# Nanobody variants against PqqD

A tryptophan on a β-strand was the most distinctive residue of this site on coenzyme PQQ synthesis protein D (PqqD) from Actinomycetes. The site also took in neighbouring strands, loops and a helical surface. The binder was a 121-residue nanobody (VHH). All structures and binding effects described here were computed, not measured.

Target sequence: MPDLARLDPAFPPVRPSRHVRATVTDDGAMLLDLRGRGRWYALPASGARWWRHLAAGATADQAAEAVAAHYRIDPTRVRADIQAMVADLLSRGLLEIVGRKRRRWWPW

Starting nanobody: QVQLQESGGGLVQPGGSLRLSCAASGFTISDYYMSWVRQAPGEGREWVSSIAGGGGTTWYADSVKGRFTIARDNVKNTLYLLMDSLKSDDTAVYYCAKHDARGWLSEPGYWGQGTQVTVSS

Here is the predicted structure of the unmutated complex.
């Protein structure tokens, strides 16, 4: 059996930023960035569904699979779209990478 | 060309009410997320409320929830903010904003000139 059931490596482990307040509905989500000067962002229904799964503890890939199943869309196509969305959300500080932050410089 | 003109601001006493209007031209407001945002002197912008295109789901900042109502009239292509139980902290210039879609995200891309709301006894 070819290893095609294994897709490219998953996104880095990401979670919603602690500085984001999200109001999620079936029709979309409003993400408020609490760090800045009242910046806010809207996600459409599909992005809101993805965000809800992620906020509930799903990995980015598991959330993408849930979105693909709900809308009956090819999971490979959904993953490609999600990859671009994750990069954008990370660049804006709306997601954070789990386990990479160091609290302080501290010699061993 | 996208244009947004806010109106309906003014001076009111605490506990009073106002209705703000935002007349839009150059686009159909029901196709986009639309928002109200406010800015008090010397402060950053504060998101107030948003309404989705299509079905019209609404969102509110905690500071205004239960007191303000966002609404839209698709025939007049006009966005409204109905403000009740106004407090001095609501004093600000209020702006209407049209969101632009950018991939999976939508964020404010156009702003009106604003309308002043002053709550003072």
């Amino acid at each position: 059996m070819p290893d095609l059931a294994r897709l490219d490596p998953a996104f880095p482990p990401v979670r919603p930023s602690r500085h984001v307040r999200a109001t999620v509905t079936d029709d979309g989500a409003m993400l408020l960035d609490l760090r800045g000067r009242g910046r806010w962002y809207a996600l459409p229904a599909s992005g809101a569904r993805w965000w809800r799964h992620l906020a509930a503890g799903a990995t980015a890939d598991q959330a993408a699979e849930a979105v693909a199943a709900h809308y009956r869309i090819d999971p490979t196509r959904v993953r490609a779209d999600i990859q671009a969305m994750v990069a954008d959300l990370l660049s804006r500080g709306l997601l954070e990478i789990v386990g990479r932050k160091r609290r302080r410089w501290w010699p061993w | 060309q996208v244009q947004l003109q806010e109106s309906g601001g003014g001076l009111v006493q605490p506990g009073g009410s106002l209705r703000l209007s935002c007349a839009a031209s150059g686009f159909t407001i029901s196709d986009y997320y639309m928002s109200w945002v406010r800015q008090a002197p010397g402060e950053g912008r504060e998101w107030v409320s948003s309404i989705a295109g299509g079905g019209g789901t609404t969102w509110y900042a905690d500071s205004v929830k239960g007191r303000f109502t966002i609404a839209r009239d698709n025939v007049k292509n006009t966005l409204y903010l109905l403000m009740d139980s106004l407090k001095s902290d609501d004093t600000a210039v209020y702006y209407c904003a049209k969101h632009d879609a950018r991939g999976w995200l939508s964020e404010p891309g156009y702003w009106g000139q604003g309308t002043q709301v002053t709550v003072s006894s």

Numbering runs sequentially along each chain and follows no antibody scheme. All mutations were in the nanobody, and each variant was compared with the parent sequence, meaning the best design at that point.

## W104L

W104 in CDR3 lay against target S46, G47, D81 and M85. In the predictions, the W104L variant looked like a better binder than the parent sequence, and it was kept. Leucine retained D81 and M85 and exchanged the other two for P44, suggesting that a compact aliphatic group fitted this largely helical patch better.

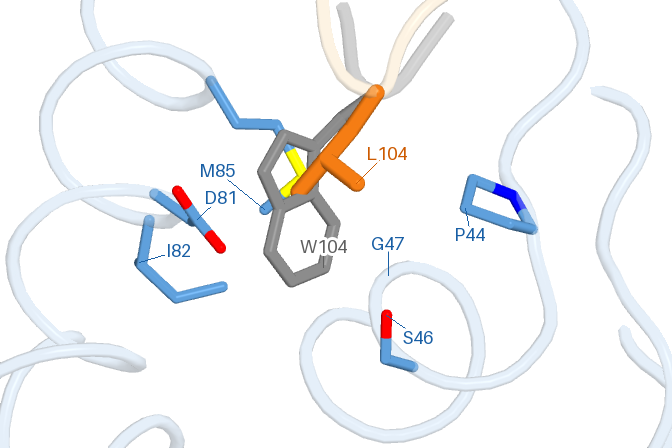
W104L, with the old side chain gray, the new one orange, and target residues including P44, D81 and M85 blue. Dashes in these pictures mark polar contacts in a single prediction; the text counts only contacts that most of the models share.

## G55T

G55 in CDR2 had no stable contact with the target. Introducing G55T improved predicted binding, and the mutation was carried forward. Threonine only grazed target D27, which hardly explained the gain.

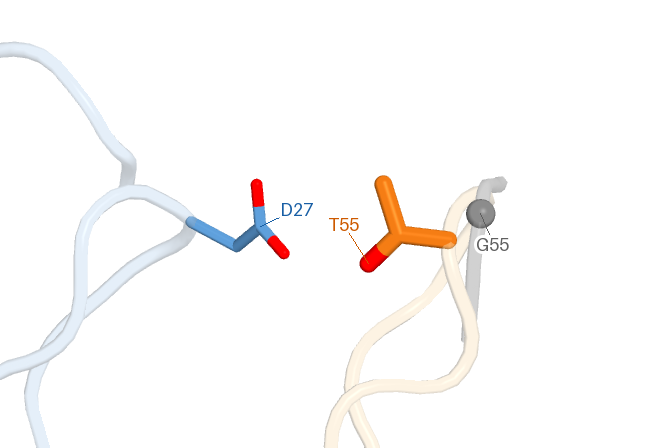
G55T beside target D27.

## Y33F/G53P

The binder was changed by Y33F/G53P. Y33 in CDR1 had touched target M30 and A42 and hydrogen-bonded to the L43 backbone, while G53 in CDR2 had no lasting contact. Enhanced binding was predicted, and both mutations stayed.

Phenylalanine gave up the hydrogen bond but rested against target M30, A42, L43 and P44, a nonpolar surface suited to a plain ring. Proline made no lasting contact, though it may have stiffened the loop. Neither mutation could be credited alone.

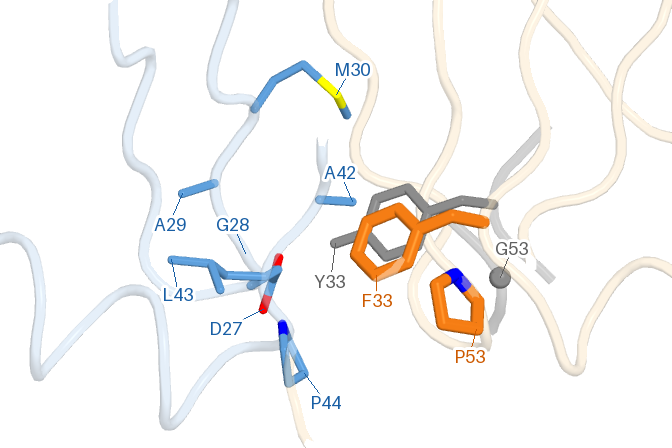
Y33F/G53P with target residues including M30, A42, L43 and P44.

## L104Y

L104Y replaced the CDR3 leucine that touched target P44, D81 and M85. It seemed to hurt predicted binding and was dropped. Tyrosine reached S46 instead of P44, as tryptophan had, so aromatic rings probably sat less comfortably here.

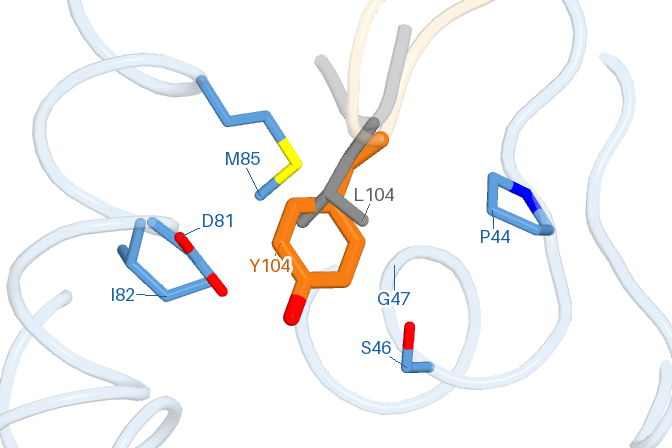
L104Y near target P44, S46, D81 and M85.

## S35T/P108Q

S35 in CDR1 and P108 in CDR3 both lay against target W40, with the serine also hydrogen-bonded to it. The modelled S35T/P108Q variant looked like a far worse binder than the parent sequence and was discarded.

Both positions lost W40 and the pose shifted. Binder H99 lost its hydrogen bond to W40, and binder F33 and S50 left target M30. New contacts, from binder G103 to the target A42 backbone and from binder L105 to W40, apparently did not compensate. Either mutation could have been responsible.

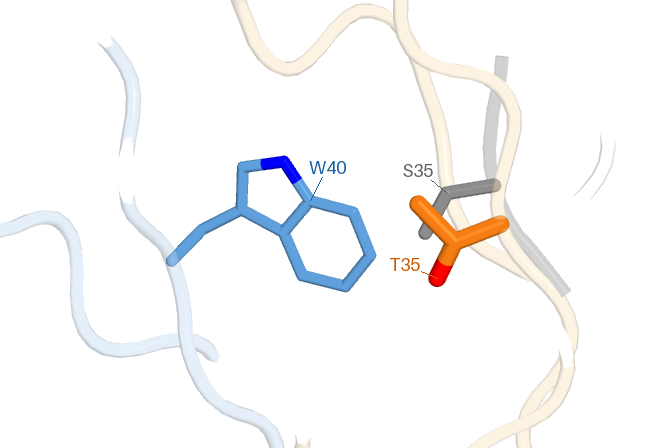
S35T beside target W40.

## W59Q

W59 in CDR2 covered target T23, T25, G28, A29 and M30 and hydrogen-bonded to the T23 backbone. Introducing W59Q brought a steep decline in predicted binding, so tryptophan stayed.

Glutamine touched only T23 and M30, bonding to the M30 backbone. Binder T55 gained a hydrogen bond to target D27, but binder F33 and S50 lost contacts. The polar additions seemed a poor substitute for a broad ring.

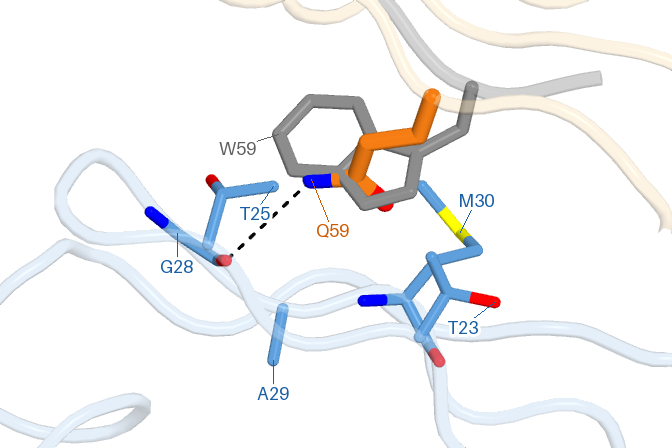
W59Q against target T23, T25, G28, A29 and M30.

## S30D/H99L

The binder was changed by S30D/H99L. S30 in CDR1 had no stable contact, and H99 in CDR3 had hydrogen-bonded to target W40. Stronger computed binding followed, and this variant became the parent sequence.

Leucine packed against W40, while binder D30 found no steady partner. Binder S106 gained packing with target A42, and binder L105 lost target L43. Nonpolar contact with the indole was a plausible cause, although H99L was not tested alone.

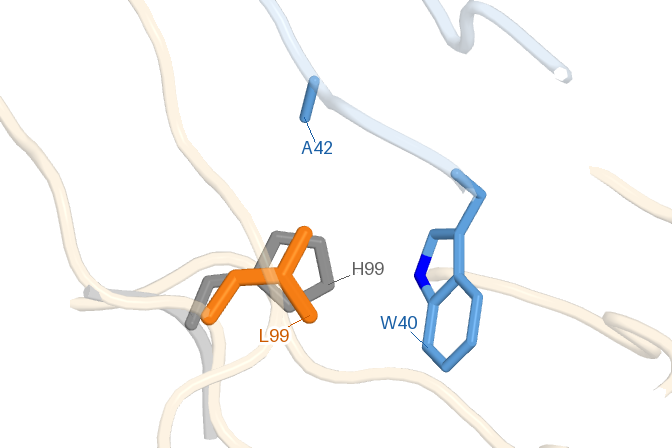
H99L beside target W40 and A42.

## L99T

L99T shortened the CDR3 side chain resting on target W40. It appeared to weaken predicted binding and was not kept. Threonine made no stable contact, binder F33 lost target M30, and binder L105 lost target D88. Threonine was probably too short and polar to cover the indole.

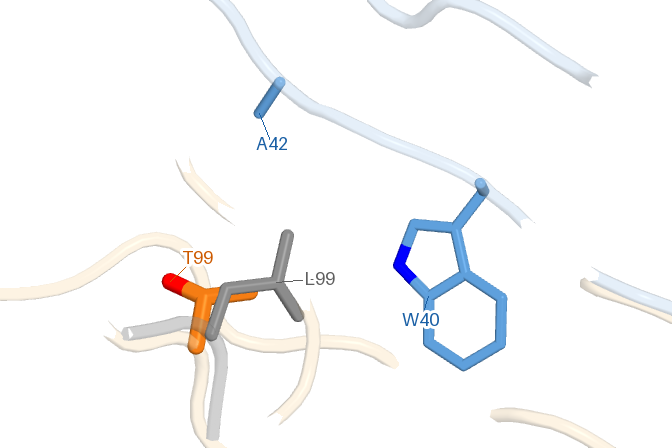
L99T near target W40 and A42.

## S35W/A97Y

Like the hydrogen-bonding S35, A97 in CDR3 was a small residue touching target W40. The S35W/A97Y variant was predicted to bind far worse than the parent sequence and was set aside. It could not be placed reliably on the target, so its contacts were unknown. Two large rings may have left no room for W40.

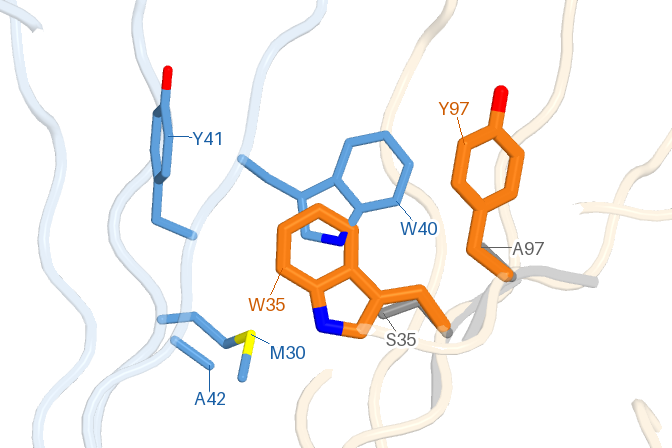
S35W/A97Y laid onto the parent's pose, with target M30, W40, Y41 and A42.

## S35F/W59V

Binder S35 held target W40, and binder W59 spanned target residues from T23 to M30. With S35F/W59V came a large drop in predicted binding, and the parent sequence stood. No dependable pose emerged. Crowding at W40 and loss of the broad ring at position 59 were both plausible causes.

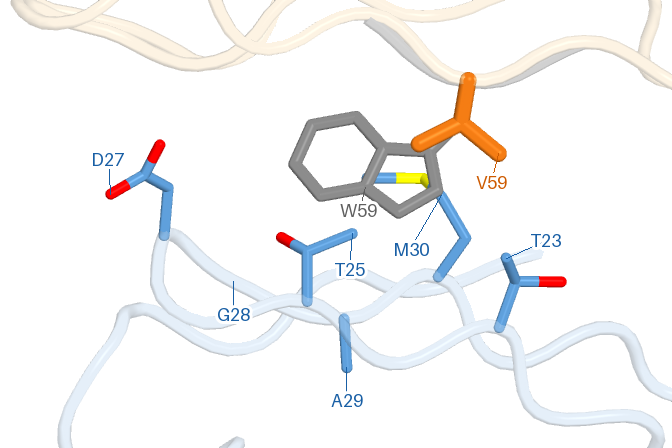
W59V laid onto the parent's pose, with target residues including T23, T25 and M30.

## W59Y

The binder was changed by W59Y, replacing the indole that covered target T23, T25, G28, A29 and M30. No net effect on binding was predicted, and W59 remained. Tyrosine kept all that packing except A29, and hydrogen-bonded to T25 and the G28 backbone instead of the T23 backbone. An aromatic face seemed to matter more than any particular bond.

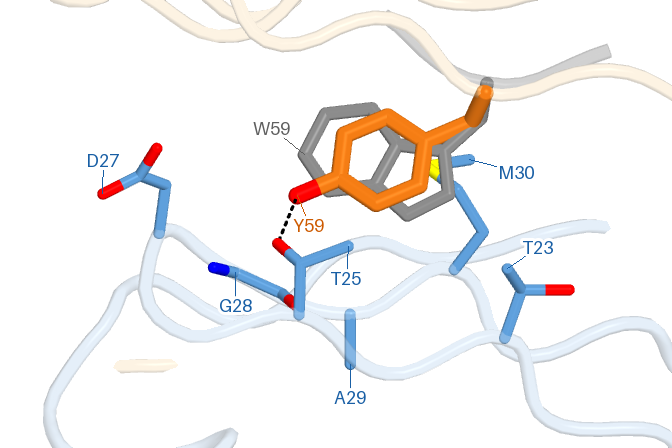
W59Y with target residues including T23, T25, G28 and M30.

## S35T/S106N

S35T/S106N altered the serine bonded to target W40 and a CDR3 serine that touched target A42 and paired with its backbone. The combination seemed to hurt modelled binding and was dropped.

Both positions kept their contacts, and asparagine added a hydrogen bond to the A42 backbone. However, binder L99 lost W40 and binder F33 lost target M30, which may have outweighed that addition. The effects of the two mutations were not separated.

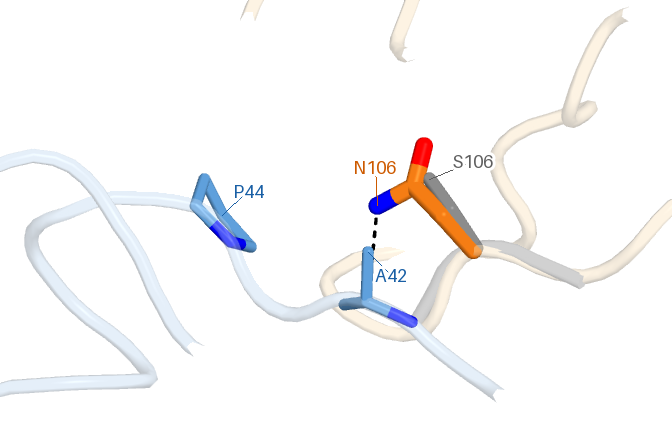
S106N beside target A42 and P44.

## S50Q

S50 in CDR2 touched target M30. As modelled, the S50Q variant looked like neither a better nor a worse binder than the parent sequence, which was retained. Glutamine still touched M30, while binder F33 lost M30 and binder W47 lost target L32. The longer side chain perhaps made up for the packing it displaced.

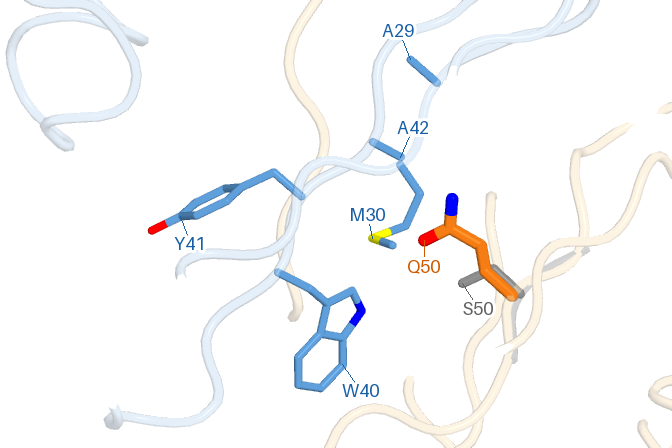
S50Q with target residues including M30, W40 and A42.

## L99Y

Binder L99 rested on target W40. Introducing L99Y lowered predicted binding, so leucine stayed. Tyrosine hydrogen-bonded to W40 and touched both it and target A42, and binder W111 also gained W40. Yet binder S35 lost its bond and packing with W40, and binder F33 lost target M30. The ring apparently made its contacts at its neighbours' expense.

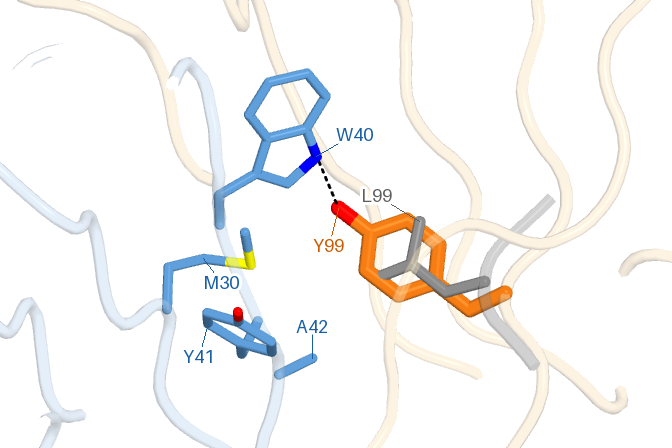
L99Y among target M30, W40, Y41 and A42.

## L104Y with D30 and L99

The binder was again changed by L104Y, now with S30D/H99L in place and leucine still touching target P44, D81 and M85. Impaired binding was predicted, and leucine was retained. Tyrosine added a hydrogen bond to D81 but lost P44, and binder F33, L105 and S106 each lost a contact. This again suggested a poor fit for a ring.

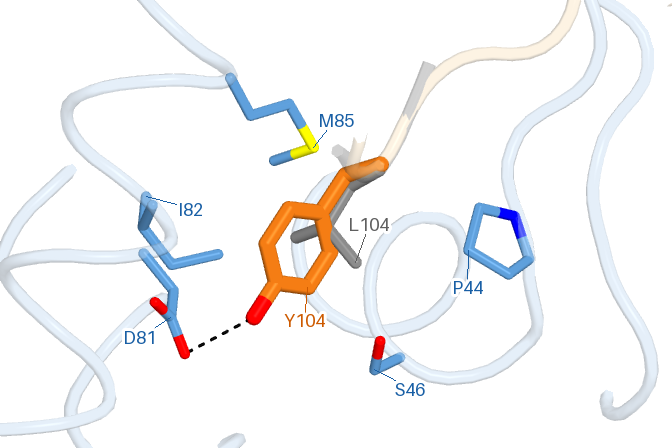
L104Y with target P44, S46, D81, I82 and M85.

## S35I

S35I removed the CDR1 hydroxyl from the residue hydrogen-bonded to target W40. It seemed to hurt predicted binding severely and was rejected. Isoleucine touched W40 without the bond, while binder L99 lost W40 and binder W47 lost target L32. Both the missing hydroxyl and the added bulk probably contributed.

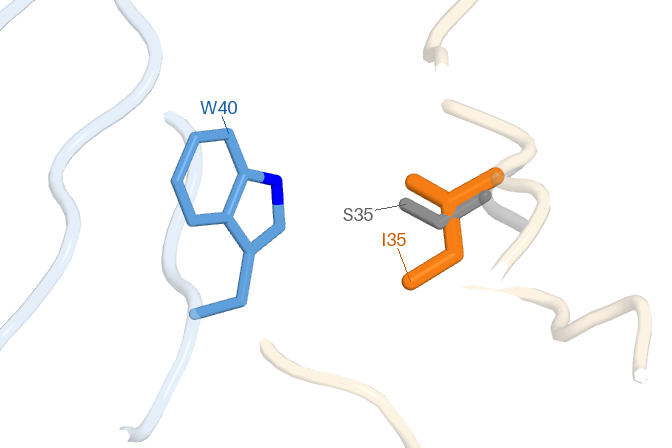
S35I beside target W40.

## E107V

E107 in CDR3 lay against target Y41 and formed a salt bridge with target R92. The E107V variant looked about level with the parent sequence in predicted binding and was not adopted. Valine packed against both residues, so nonpolar contact may have offset the lost salt bridge.

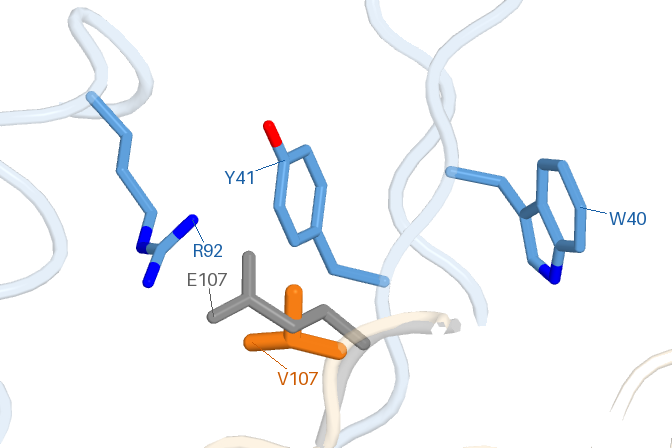
E107V near target W40, Y41 and R92.

## S35L

Binder S35 touched and hydrogen-bonded to target W40. Introducing S35L caused a large decline in predicted binding, and serine remained. There was no reliable pose to inspect, but leucine was presumably too bulky, and its side chain could not supply the bond.

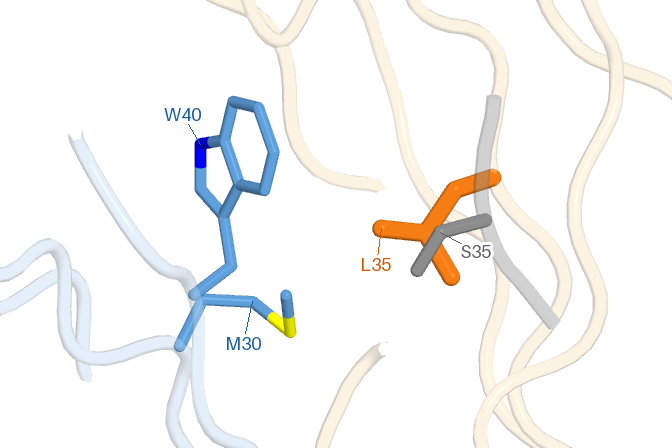
S35L laid onto the parent's pose, with target M30 and W40.

## S30D/Y33F/G53P/G55T/H99L/W104L

The best design overall carried these six mutations. It was predicted to bind far better than the starting nanobody, and its interface was modelled with confidence.

Final sequence: QVQLQESGGGLVQPGGSLRLSCAASGFTIDDYFMSWVRQAPGEGREWVSSIAPGTGTTWYADSVKGRFTIARDNVKNTLYLLMDSLKSDDTAVYYCAKLDARGLLSEPGYWGQGTQVTVSS

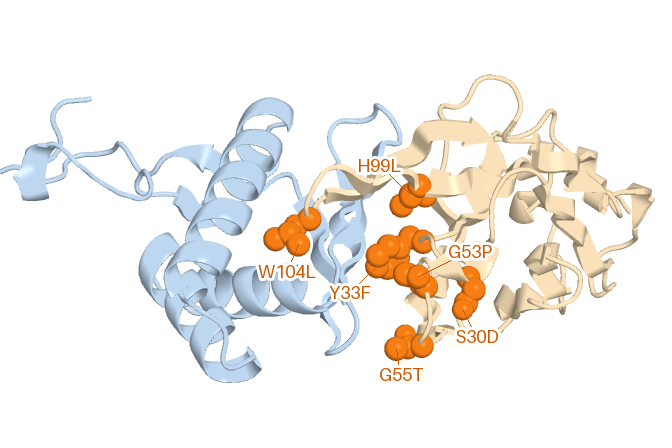
The final complex, with the target pale blue, the binder pale orange and the side chains that differ from the start as orange spheres.

## What the predictions favored

The predictions favored a close fit around target W40, formed by binder S35, V37, W47, A97, L99 and P108. Position 35 did best as a small hydrogen-bonding serine, and position 99 as a medium-sized nonpolar leucine.

Along the target stretch from T23 to M30, they favored an aromatic residue at binder position 59, either tryptophan or tyrosine, and threonine over glycine at 55, beside target D27. Leucine was preferred at 104, against target P44, D81 and M85. The best design also placed F33 on the nonpolar patch around target A42, paired the S106 backbone with A42, and bridged D62 to target R21. Positions 50 and 107 tolerated the one alternative each received.

The changes to avoid, by these predictions, were larger residues at 35, loss of the ring at 59, threonine or tyrosine at 99, and aromatics at 104. Extra hydrogen bonds did not rescue variants that lost neighbouring packing.